Engineer: This site on an acyl dehydratase from Gammaproteobacteria mixes oily, aromatic side chains with polar and charged ones. How does a 94-residue minibinder cover the first kind while accommodating the second?

The target is: MLRYEDITVGSELPSRDHTATIVQLFMYNAAIWNPHRIHFDHAYATEEEGYDAIVLDGPLQGDWIGQIVTDWIGEDATLVSFGYANRRAAFLGETMTAGGQVEEKNDDAREVKISLYLKNAQGDVTIPGHALVRFN

The starting binder is: SNYFDMSDEQVKMMREMLKILQKETGKSEKDFNKLFQRLAKAFVKETGETLDIDLDDFDLDKLDDKEFISFMNGLRLLVMSPNFQDIMEKIESN

A model of the two together, with the target as the first chain:
Amino acid sequence: MLRYEDITVGSELPSRDHTATIVQLFMYNAAIWNPHRIHFDHAYATEEEGYDAIVLDGPLQGDWIGQIVTDWIGEDATLVSFGYANRRAAFLGETMTAGGQVEEKNDDAREVKISLYLKNAQGDVTIPGHALVRFN
Amino acid sequence: SNYFDMSDEQVKMMREMLKILQKETGKSEKDFNKLFQRLAKAFVKETGETLDIDLDDFDLDKLDDKEFISFMNGLRLLVMSPNFQDIMEKIESN
């Protein structure tokens, strides 16, 4: 039900909070076969590797950001491109907010350029991202 | 289906990860088993696919390697669902 003509440059996409649990990390690690102990073993992550806590997978956080776009457009548009950059590690138990903002519209192509982010509780962008979508 | 085969080494590693996971959750063996029983049932409900295990008499520690691989594939496919985050929040809020 999202229409290209109703989209305003500068408007925000619906955001979503995520607080990963150790069970969710396990399932994600099993699914992508990423069995590194920093992602599921607190004692190992802190005592052997020196992290503050269990480390969230980068691709998991990328999925959270990508969902902001795919949930927003549904079947009304096609995701043309999507990317993100990991700036800071995030840790188990942190509540992260995924969101985005409309940056540009291209009426000839019916395309919308979106800036995306994952923010920590302090409001710092830990992962900036971007997407381009094309409307039917 | 997207069946994922696992080597003997991968099965062993995943069983070890589950033991570590139980410790990290602080759950008893009974409660940990219930959690994964609910996850397996959620997979069946979400995907409409079946597992080669008896979900009504589920015991995570008694799965043989073939049953264990089937179970792990169920979890893997649940992660791929667009509803994964909502399902996990619901299951873990209990």

Analyst: All structures and outcomes here are computed, not measured. Binder helices 1 to 3 surround the target's F26 and M27, with helix 1 extending over W33 and F40. Helix 4 also covers target M27 and reaches the more polar R16, H18, T21 and Q24.

Engineer: Does M14F strengthen, weaken or preserve binding?

Analyst: Preserves it, by this estimate. Phenylalanine meets the target's F26, A30 and W33 just as methionine does, while binder M13 loses touch with W33. The starting design remains the incumbent, our best so far.

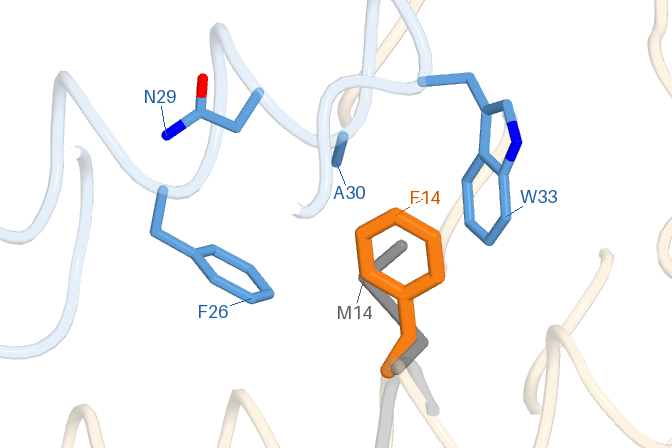
M14F beside target F26, A30 and W33, with the old side chain gray, the new one orange and the target blue. Here and below, any dashes link polar atoms that lie close in one sampled model; some don't hold up in repeat predictions, and the text doesn't count them.

Engineer: Would M17L+L21K+E24K+F36L hurt binding?

Analyst: Yes, it's predicted to hurt badly, and no reliable bound arrangement emerges. Binder M17, L21 and F36 all touch target F26 in the incumbent. Reshaping that oily cluster and inserting a charge may be responsible, though no substitution is isolated.

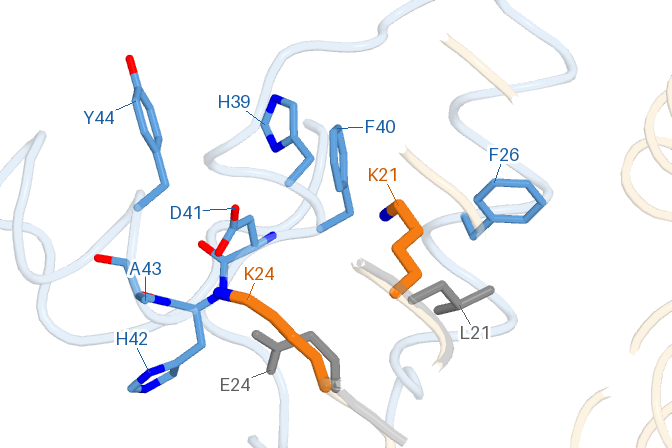
E24K and L21K laid onto the incumbent's pose, near target F26, D41 and H42.

Engineer: Is binding preserved in the E24A+M88N candidate?

Analyst: No, predicted binding is sharply reduced, and the binder's placement becomes uncertain. Alanine cannot keep E24's hydrogen bond to the target's H42 backbone, and asparagine probably replaces M88 poorly against target V23, Q24 and M27. Either could matter.

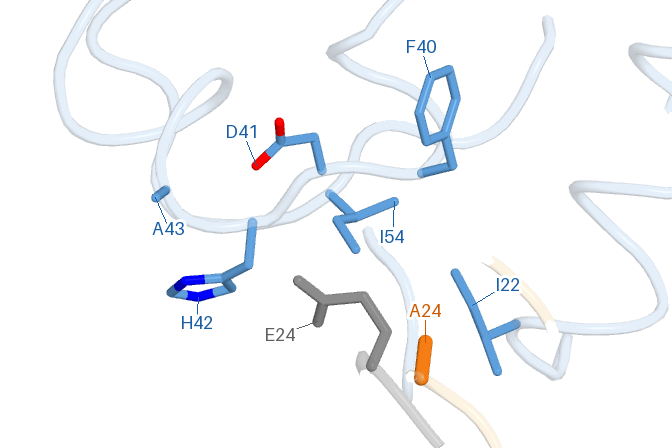
E24A near target I22, D41 and H42.

Engineer: Does F4Y+I20T tend to improve or spoil binding?

Analyst: It seems to do neither in the prediction. Binder position 4, in a loop, has no lasting target contact either way. Threonine 20 keeps isoleucine's contact with target F40 but drops D41, apparently at little cost. The incumbent stays.

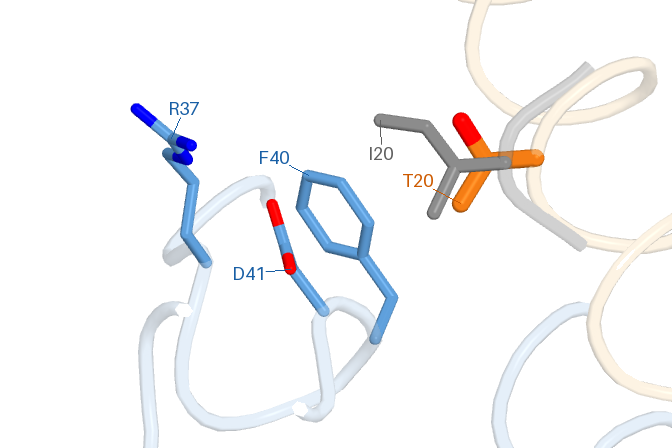
I20T beside target R37, F40 and D41.

Engineer: Is binding impaired by L35K?

Analyst: Yes, impaired, as modelled. Lysine still lies against target V23, but its charge probably suits that nonpolar neighbour less well than leucine does. Binder M14 also loses target F26, and a new hydrogen bond from binder Q85 to target Q24 apparently fails to compensate.

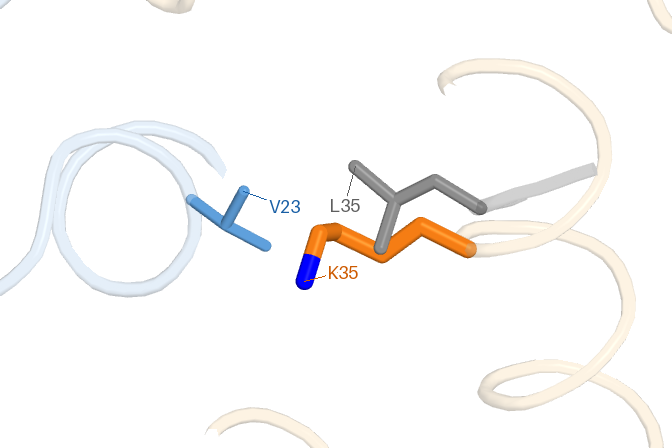
L35K beside target V23.

Engineer: What is your best estimate for L18A+I20L+L21I+R76K?

Analyst: Binding is expected to be about the same, so the incumbent stays. The replacements still reach target I22, F26, A31 and F40. Binder positions 24 and 76 lose hydrogen bonds to the target backbone, perhaps offset by E24 escaping the like charge of target D41.

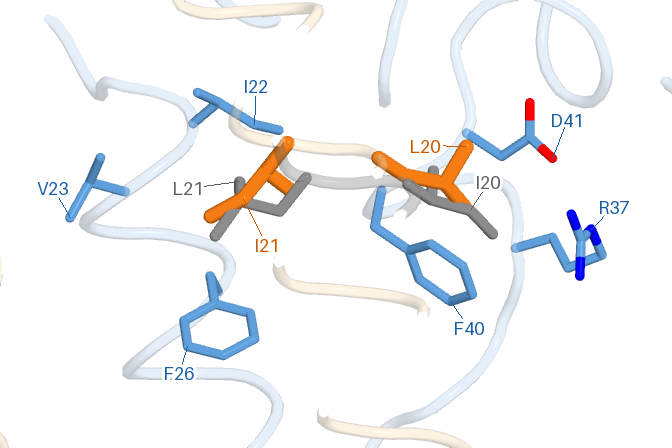
L21I and I20L near target I22, F26 and F40.

Engineer: Would L39I+Q85E hurt how this binder sticks?

Analyst: No, it's predicted to help, actually, and this becomes the incumbent. Isoleucine keeps leucine's contact with target M27. Where glutamine merely rests against target H18, glutamate hydrogen-bonds to H18 and W64, whose ring NH groups can suit a carboxylate. That may outweigh the salt bridges binder D86 and E89 lose with target R16, although either substitution could contribute.

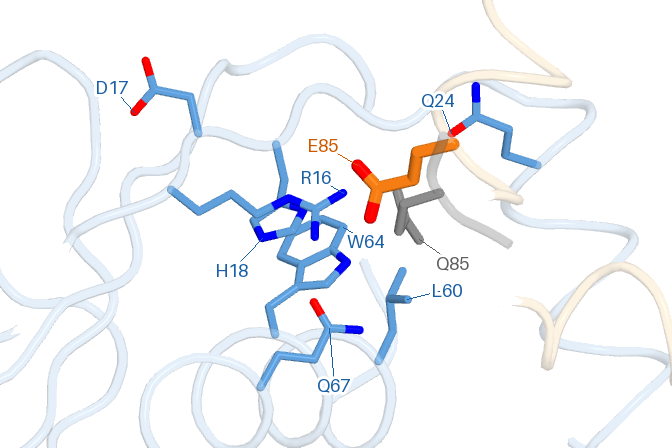
Q85E among target R16, H18 and W64.

Engineer: Is binding preserved with F84Y+E92H?

Analyst: No, it's greatly reduced in the prediction. Histidine gives up E92's hydrogen bonds to target T21 and Q24, while tyrosine keeps F84's contact with Q24 but loses M27. Binder L35 and M88 also shed contacts, suggesting wider loosening.

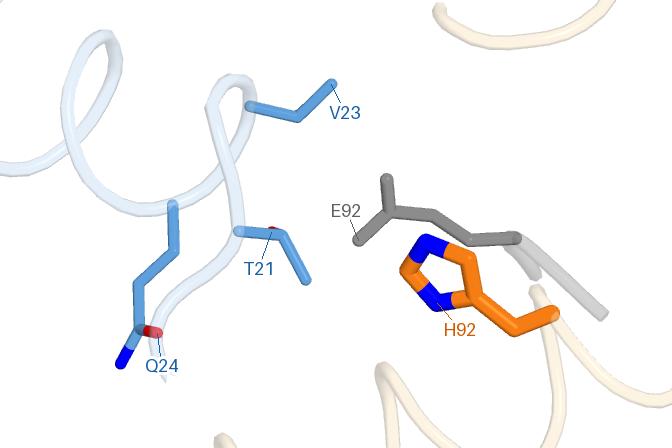
E92H near target T21, V23 and Q24.

Engineer: Does Q10I+L21W improve or spoil binding?

Analyst: It's expected to spoil it severely, leaving no trustworthy pose. In the incumbent, Q10 touches target W33, and L21 sits against target I22 and F26. Tryptophan may be too bulky there, but the substitutions' effects cannot be separated.

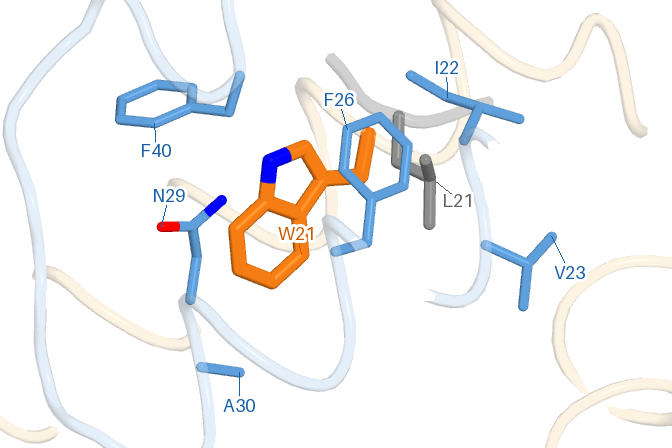
L21W near target I22, V23 and F26.

Engineer: Is binding impaired by L18Y+E85D?

Analyst: Yes, heavily, by this estimate. Aspartate keeps glutamate's charge but seems too short to hydrogen-bond with target H18 and W64. Tyrosine retains leucine's contact with target F26, yet binder M72 loses its own, so crowding may contribute too.

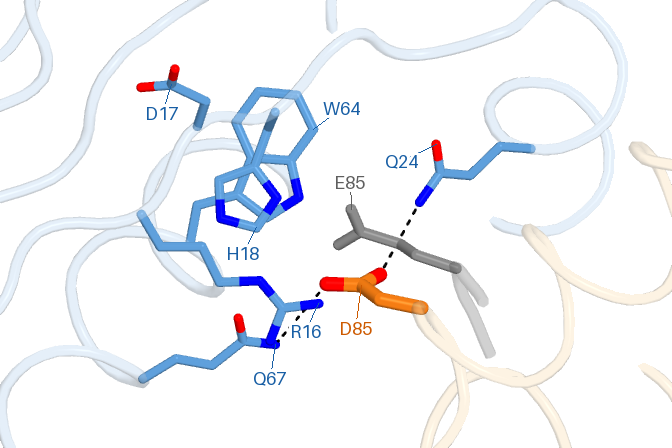
E85D near target R16, H18 and W64.

Engineer: Does M17F+I39F+E85T+E89W strengthen, weaken or preserve binding?

Analyst: Weakens it greatly, as computed. Threonine touches target H18 without glutamate's hydrogen bonds, and tryptophan finds no stable partner. Binder position 17 loses target P35, while position 39 gains V23. Lost polar bonding is one plausible cause among several.

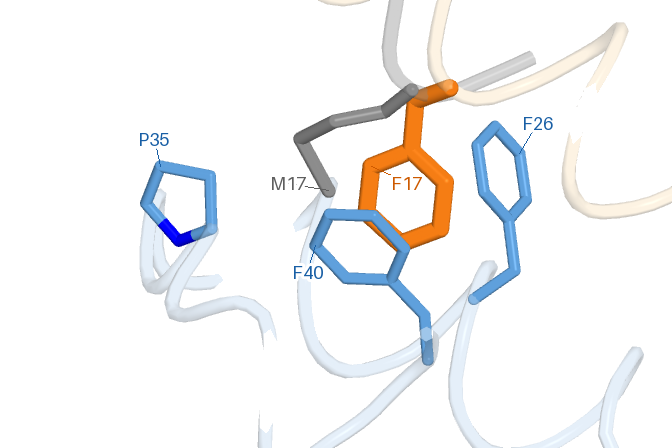
M17F beside target F26, P35 and F40.

Engineer: Would F84W hurt binding?

Analyst: No, the prediction says it should help, making this the incumbent. Phenylalanine touches target Q24 and M27, whereas tryptophan touches Q24 and Y28. The larger ring's reach to an aromatic neighbour plausibly explains the gain, along with binder D86 recovering its salt bridge to target R16.

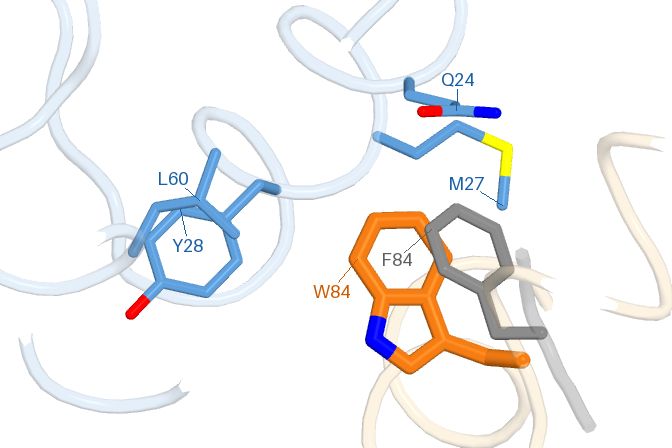
F84W beside target Q24, M27 and Y28.

Engineer: Is binding preserved in the I39V+M88K candidate?

Analyst: No, predicted binding falls steeply. The smaller valine only grazes target M27, and lysine abandons it, though it hydrogen-bonds to Q24. Binder E85 also loses its bonds to target H18 and W64. Poorer nonpolar coverage and those lost bonds probably both count.

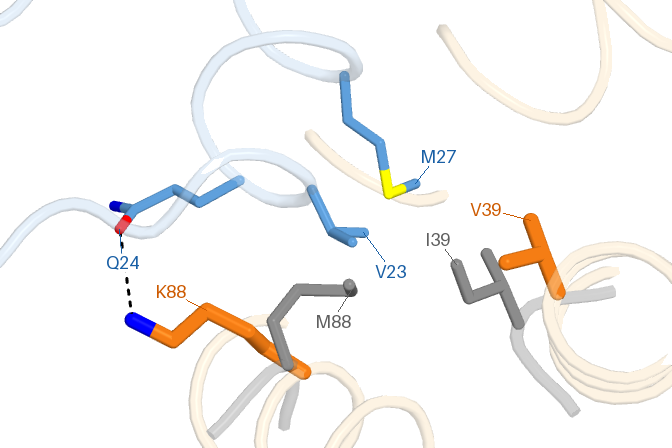
M88K and I39V around target V23, Q24 and M27.

Engineer: Does V11I+F71L+L75I+E89N tend to improve or spoil binding?

Analyst: It tends to improve it, as modelled, and all four carry forward. Asparagine hydrogen-bonds to target Q24, which E89 only brushes, and isoleucine 75 keeps leucine's contact with target M27. Binder W84 gains M27 as L78 loses it. Positions 11 and 71 make no consistent target contact, but could act through the fold, so the credit stays unassigned.

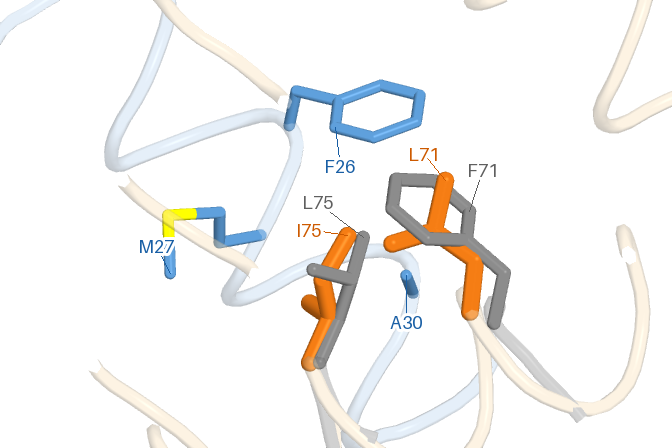
L75I and F71L with target F26, M27 and A30.

Engineer: Is binding impaired by Q10I+M14I+V79M+M88Y?

Analyst: Yes, severely, in the prediction. Both isoleucines still touch target W33, but position 14 trades A30 for P35, and position 79 loses A31. Tyrosine hydrogen-bonds to target T21 while binder E92 loses that bond, and binder W84 and N89 lose interactions too. Added bulk may be displacing useful neighbours.

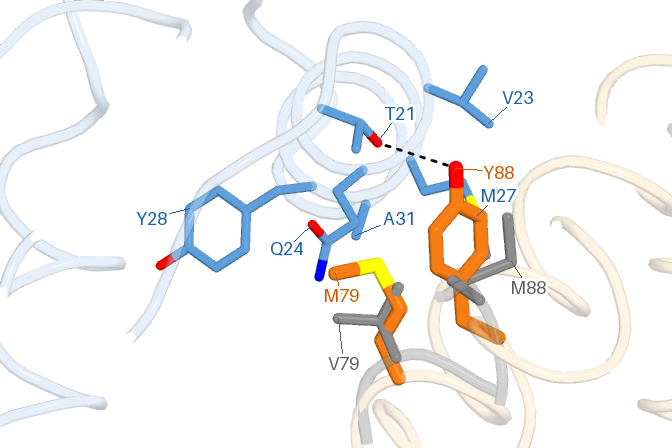
M88Y and V79M near target T21, M27 and Y28.

Engineer: Does M14L+M17F strengthen, weaken or preserve binding?

Analyst: Weakens it, by this estimate. Phenylalanine keeps M17's target partners, F26, P35 and F40. Leucine holds target A30 and W33 but loses F26, as does binder M72. Thinner coverage of F26 is a plausible cause, consistent with the tolerated M14F retaining that contact.

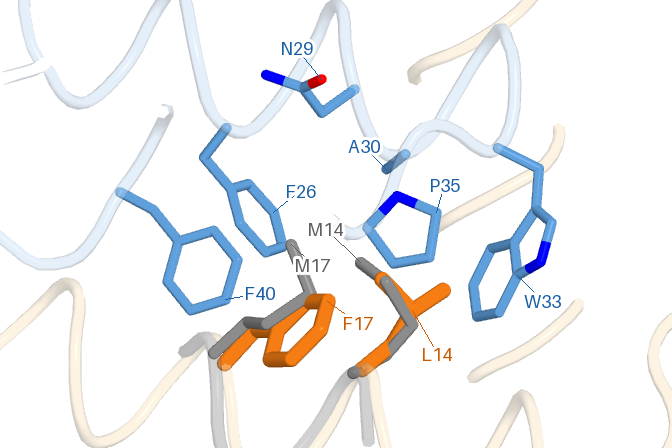
M17F and M14L near target F26, W33 and F40.

Engineer: Which design comes out best?

Analyst: The one carrying V11I+L39I+F71L+L75I+F84W+Q85E+E89N, predicted to bind far better than the start, with a confidently modelled interface.

Its sequence is: SNYFDMSDEQIKMMREMLKILQKETGKSEKDFNKLFQRIAKAFVKETGETLDIDLDDFDLDKLDDKEFISLMNGIRLLVMSPNWEDIMNKIESN

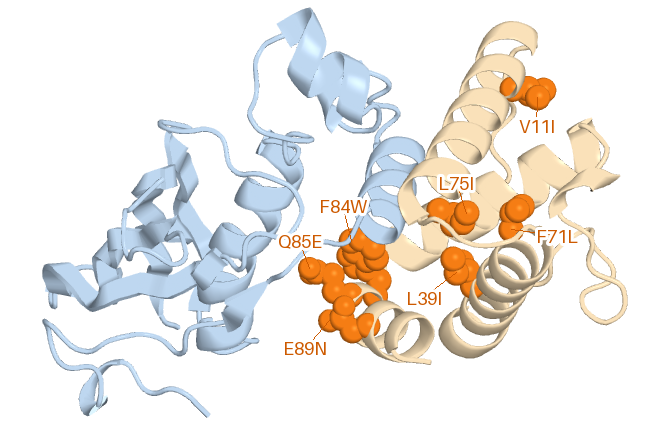
The final complex, with the target pale blue, the binder pale orange and side chains that differ from the start as orange spheres.

Engineer: What does this target want from a binder?

Analyst: The predictions favor nonpolar coverage of target F26 by binder positions 14, 17, 18, 21, 36 and 72, and of target M27 by I39, I75, V79 and M88. They prefer leucine to lysine at 35, against target V23, and tryptophan at 84, reaching target Y28.

At the polar edge, they favor hydrogen-bonding side chains with suitable reach: glutamate 85 for target H18 and W64, asparagine 89 for Q24, and glutamate 92 for T21 and Q24.

They disfavor lysine in the oily contacts, large aromatics at binder positions 21 and 88, and shorter side chains at 85. Apart from L35K and F84W, these preferences rest mostly on combined substitutions and are less certain individually.